Interviewer: What is the target?

Designer: A ubiquitin-like domain-containing protein from the fish genus Poecilia, possibly just one domain of it. The binder is a nanobody.

Interviewer: The target sequence is: EAMVCQVLICFEQNRKLPIDVCKQEEDLAITPVGKLKEKIQERRPDAEKAKMGLIYKTQTLEETQMLAEYGIKHKSEIQAVVRCDGGLEL

The starting nanobody, numbered sequentially rather than by an antibody scheme, is: QVQLVESGGGSVQAGGSLRLSCVASGDIFSIAVMGWFRQAPGKEREGVAALHIKYGATYYADSVKGRFTVSLDNAKNTVYLQMNSLKPEDTALYYCAATSNDDKVSLREDYYDYWGQGTQVTVSA

The predicted pose of the binder on its target:
């Protein structure tokens, strides 16, 4: 069986969107948060990358950091918040 | 059709600093990741540092972490390697490399498609 490293993205309704983020769990140490945001937008085009915030265990994820730096593992649940006008901004 | 040209190599005493430059030309908008590699005499080429251009994410070999910094000047299409606290073990031919693959930030040679000719760094005790 292929080893796919997957995370679960939770939007406001607590529905989980599985995203295959890398092929091996070891690659979480070298896969940027920005790549994950891009993969989420590919599956949910309404979730613009620039307006999307990702939160894991109360930490806001920075695009320049690697996923493993936050302790993210296979099947980790990551909250996604997409900014509307007056929401999250950069 | 990406060309990479390294510069900034030279000789320095241990504890010194050097900054290497890698200028990219050609189809530069296709480049997603740039990396620095080095090959010491009698050793295999090893990855030193890498930078994801789009996200600004960086990754370093343990042997250089805290001493080397990779950075990008988009206006000049140039990636730099700032090398501080140099040691004789850092003596090597340093190569710049690039790839259009944007999946990760890797220090493996086989991840990169384009290579420069190298610039020599010599650190004396």

Where does it sit?

Designer: Its CDR2 and CDR3 loops cover a patch of helix and loop, where the target's nonpolar I30, P32 and M66 lie beside charged D27, K35 and E38. All structures and outcomes here are predictions, and real binding may differ.

Interviewer: The first trial is A57V, in the binder's CDR2. What happens?

Designer: It ranks lower than the start, which remains the current lead. Alanine rests against the target's P32 and T64, whereas with valine the model cannot place the binder reliably. There may be little room for a branched side chain.

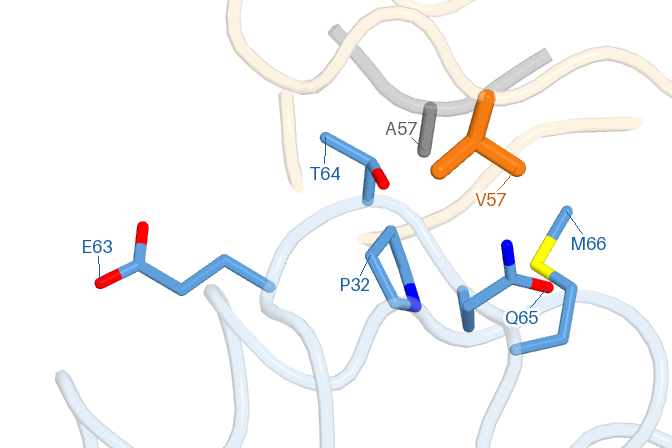
A57V near target P32 and T64, with the old side chain gray, the new one orange and target residues blue. Here and below, any dashes link polar atoms that lie close in one sampled model; only those that persist from model to model count as bonds in the text.

Interviewer: What about Y55R, in the same loop?

Designer: That is expected to hurt. Tyrosine lies over the target's P32, G34 and K35 and hydrogen-bonds to E38. Arginine leaves the docking uncertain, perhaps because a charged group suits this spot less well than a largely nonpolar one.

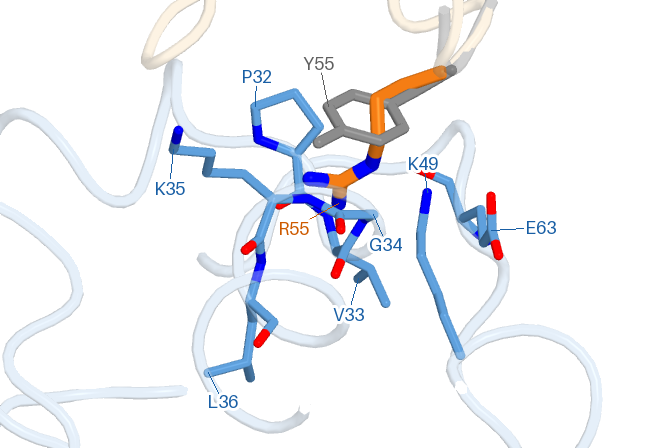
Y55R laid onto the earlier design's pose, near target P32, G34 and K35.

Interviewer: And H52F, also in CDR2?

Designer: It comes out behind in the prediction. Histidine only grazes the target's P32, yet phenylalanine leaves no dependable binding arrangement. So faint a contact doesn't explain the result.

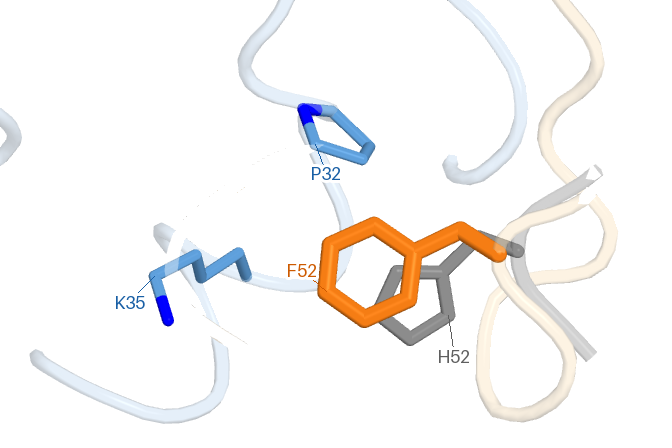
H52F with target P32 and K35.

Interviewer: How does Y59M fare in CDR2?

Designer: It ranks worse than the current lead. Tyrosine leans on the target's I30, and with methionine the binder's position is unclear. A flexible chain may be a poor substitute for a flat ring.

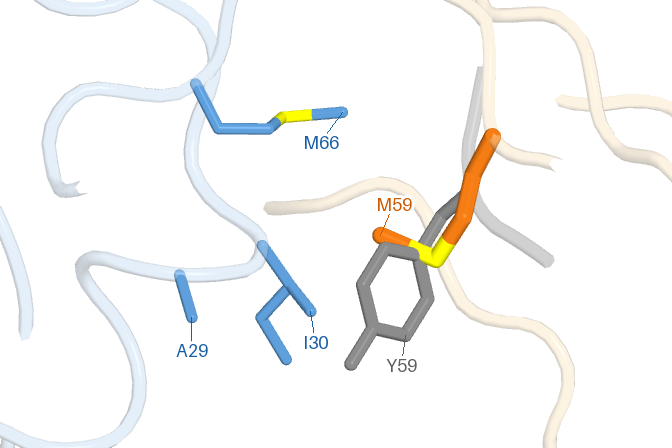
Y59M with target A29, I30 and M66.

Interviewer: What does Y55D do?

Designer: This change is expected to hurt, and the model settles on no clear complex. Aspartate probably gives up tyrosine's cover over the target's P32, G34 and K35, while bringing negative charge near E38.

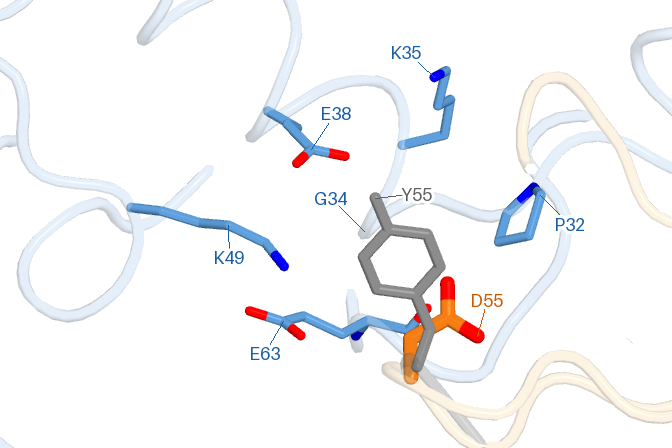
Y55D laid onto the earlier design's pose, near target P32, K35 and E38.

Interviewer: Moving to CDR3, what about D103I?

Designer: It ranks lower. Aspartate forms a salt bridge with the target's K35, which isoleucine cannot do, and the predicted placement becomes unreliable.

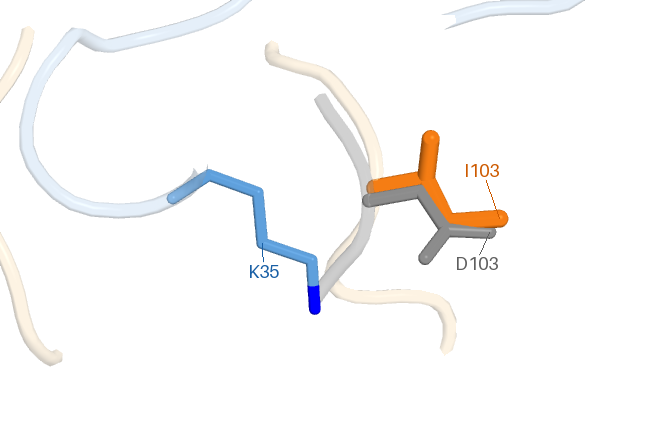
D103I with target K35.

Interviewer: And D103W?

Designer: Tryptophan also comes out behind, with uncertain docking. Both replacements remove the charge that pairs with the target's K35, which suggests that hydrophobic bulk cannot make up for it.

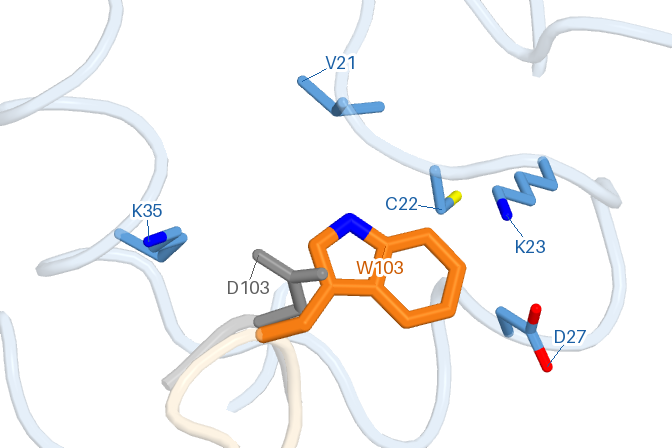
D103W with target K23, D27 and K35.

Interviewer: What happens with Y59F?

Designer: It ranks about level, so the current lead stays. Phenylalanine meets the target's I30 just as tyrosine does. Taken with the methionine result, this suggests that the ring matters and the hydroxyl is dispensable.

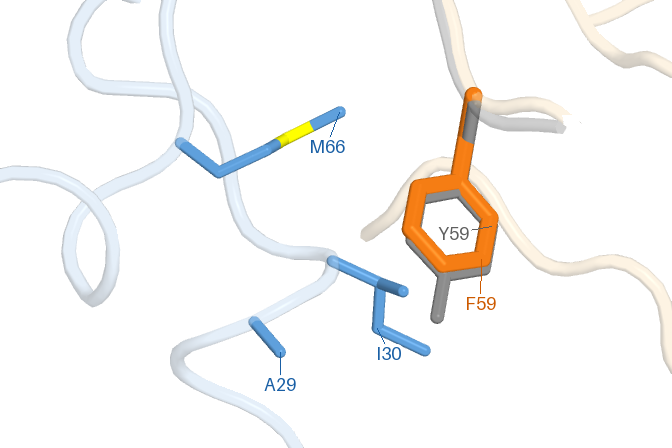
Y59F with target A29, I30 and M66.

Interviewer: And V105T, in CDR3?

Designer: It is expected to make little difference and isn't kept. Like valine, threonine touches the target's M66 and makes a backbone-to-backbone hydrogen bond with I30. It loses contact with P32, but the binder's H52 now sits against that proline, possibly compensating.

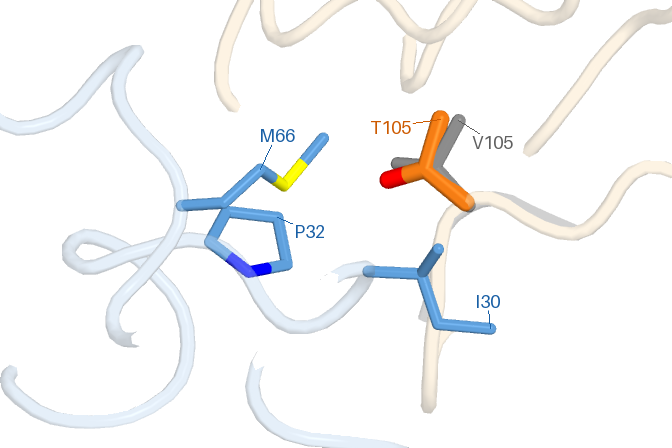
V105T with target I30, P32 and M66.

Interviewer: What about its neighbor, K104Y?

Designer: It comes out ahead in the prediction and becomes the current lead. Lysine forms a salt bridge with the target's D27 and touches I30. Tyrosine gives up the bridge but spreads across C22, D27, I30 and T31, and that broader fit plausibly outweighs the loss. Elsewhere, the binder's Y55 settles against E38, while its A57 slips off P32.

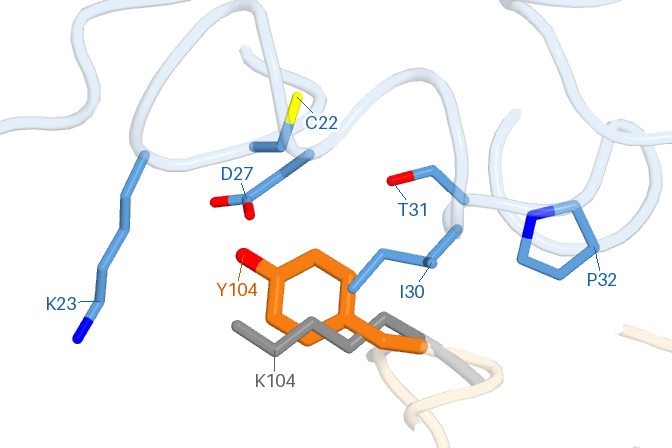
K104Y with target C22, D27, I30 and T31.

Interviewer: With Y104 in place, how does D102E do in CDR3?

Designer: It ranks far worse. Aspartate pairs with the target's K35 while lying near the like-charged E38. Glutamate keeps the charge, yet the binder has no trustworthy placement. Its extra length may spoil the pairing or bring it too close to E38.

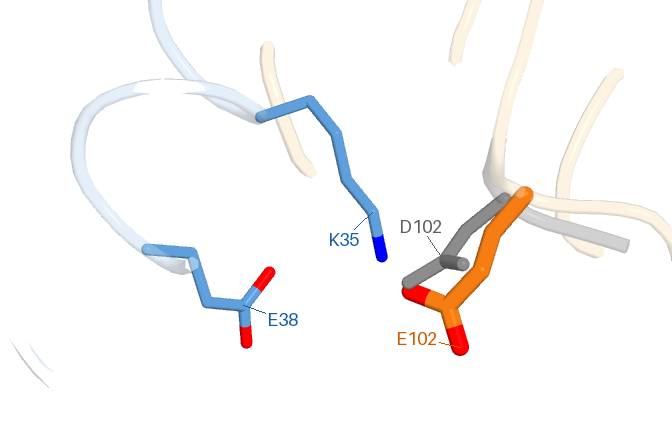
D102E with target K35 and E38.

Interviewer: Back in CDR2, what about Y55I?

Designer: That is expected to help, and it joins Y104 in the current lead. Isoleucine keeps tyrosine's contacts with the target's P32, G34 and K35, but neither touches nor hydrogen-bonds to E38. The binder's A57 also regains P32. Given arginine and aspartate, the position seems to want nonpolar cover, with no need for a ring or that hydrogen bond.

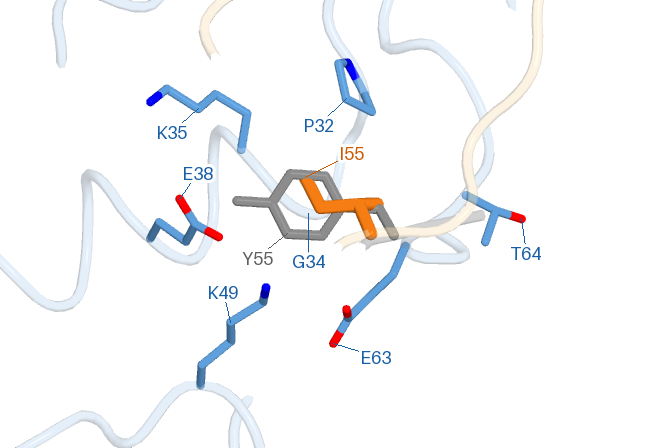
Y55I with target P32, G34, K35 and E38.

Interviewer: And A57I?

Designer: It comes out far behind. Alanine's fit against the target's P32 and T64 gives way to an unresolved binding position. As with valine, crowding is the likely cause.

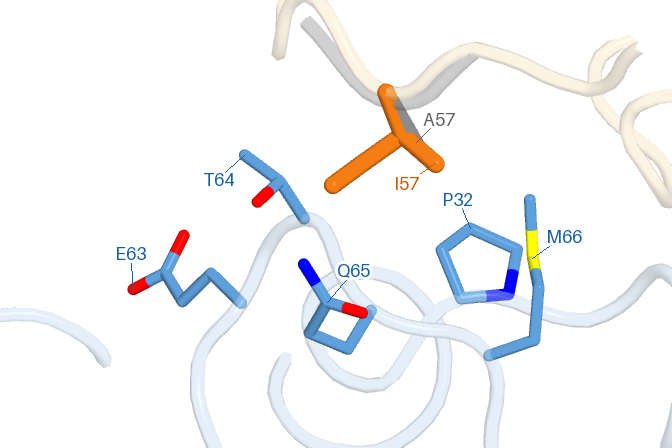
A57I laid onto the earlier design's pose, near target P32 and T64.

Interviewer: What does G56R do, one position earlier?

Designer: It ranks about the same and isn't carried forward. Glycine and arginine both just brush the target's T64, so the long side chain apparently finds nothing useful to grip.

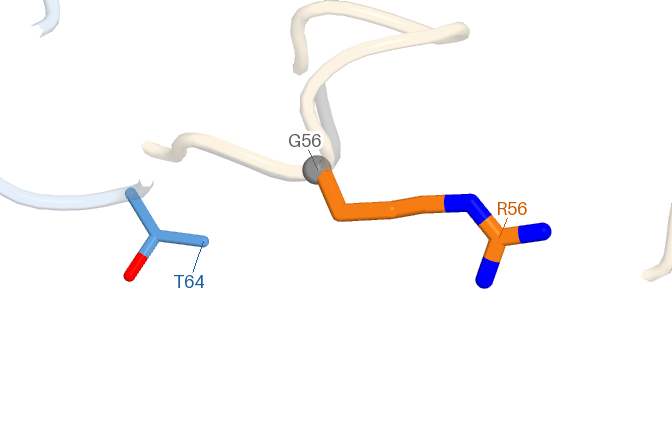
G56R with target T64.

Interviewer: How about A57K?

Designer: It is expected to hurt badly. Alanine nestles against the target's P32 and T64, but with lysine the model loses track of where the binder sits. Branched or flexible, every larger residue tried here ranks lower, pointing to a shortage of space.

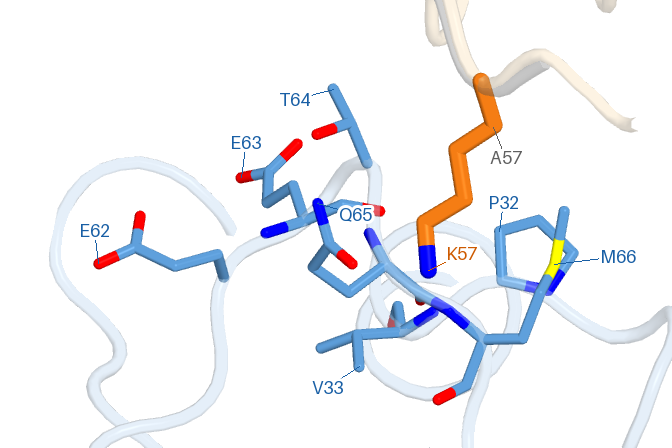
A57K laid onto the earlier design's pose, near target P32, E63 and T64.

Interviewer: And R108A, in CDR3?

Designer: It ranks lower. In the current lead, arginine forms a salt bridge with the target's D27, while alanine makes no lasting contact. With lysine gone from binder position 104, R108 probably supplies the positive charge that D27 favors.

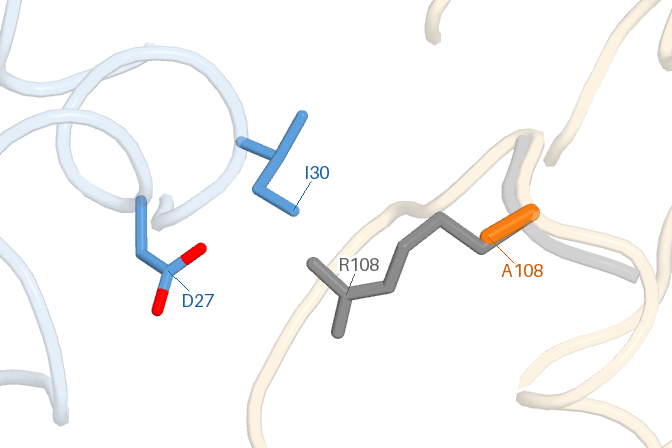
R108A with target D27 and I30.

Interviewer: What happens with D102P?

Designer: It comes out far behind in the prediction. Aspartate's salt bridge with the target's K35 is replaced by a glancing touch. Proline removes the like charge near E38, but may also distort the loop. Together with glutamate, this suggests that both charge and geometry matter here.

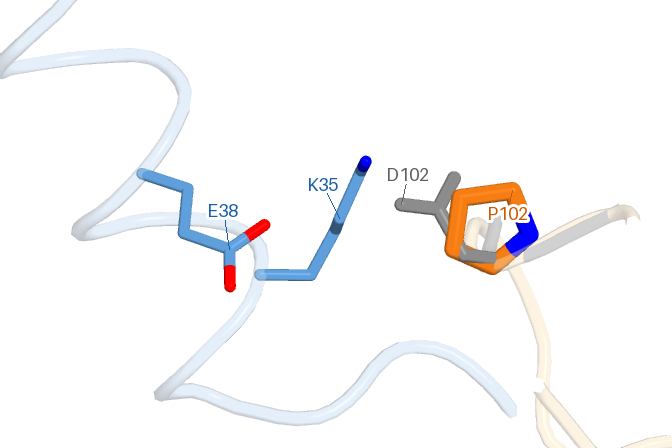
D102P with target K35 and E38.

Interviewer: Which design is best overall?

Designer: The one carrying K104Y and Y55I. It ranks far higher than the start, and its predicted interface is moderately confident. In it, the binder's Y104 lies against the target's C22, D27 and I30 and hydrogen-bonds to the backbone of K23.

Its sequence is: QVQLVESGGGSVQAGGSLRLSCVASGDIFSIAVMGWFRQAPGKEREGVAALHIKIGATYYADSVKGRFTVSLDNAKNTVYLQMNSLKPEDTALYYCAATSNDDYVSLREDYYDYWGQGTQVTVSA

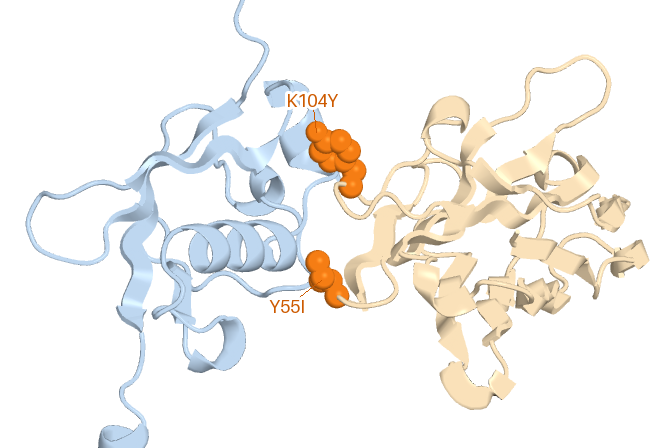
The whole final complex, with the target pale blue, the binder pale orange and the changed side chains, I55 and Y104, as orange spheres.

Interviewer: So what does this target want from a binder?

Designer: The predictions favor close nonpolar cover around the target's I30 and P32, flanked by matched charges. On the binder, that means isoleucine at 55, a small alanine at 57, an aromatic ring at 59 and tyrosine at 104. Valine or threonine serves at 105, whose backbone bonds to the target's I30.

For charges, they favor aspartates at binder positions 102 and 103 facing the target's K35, and arginine at 108 facing D27. The binder's K54 also pairs with the target's E38, though no trial tests it.

They argue against enlarging 57, putting arginine or aspartate at 55, or using phenylalanine at 52 or methionine at 59. They also disfavor removing the charges at 102, 103 or 108, and even lengthening 102 to glutamate.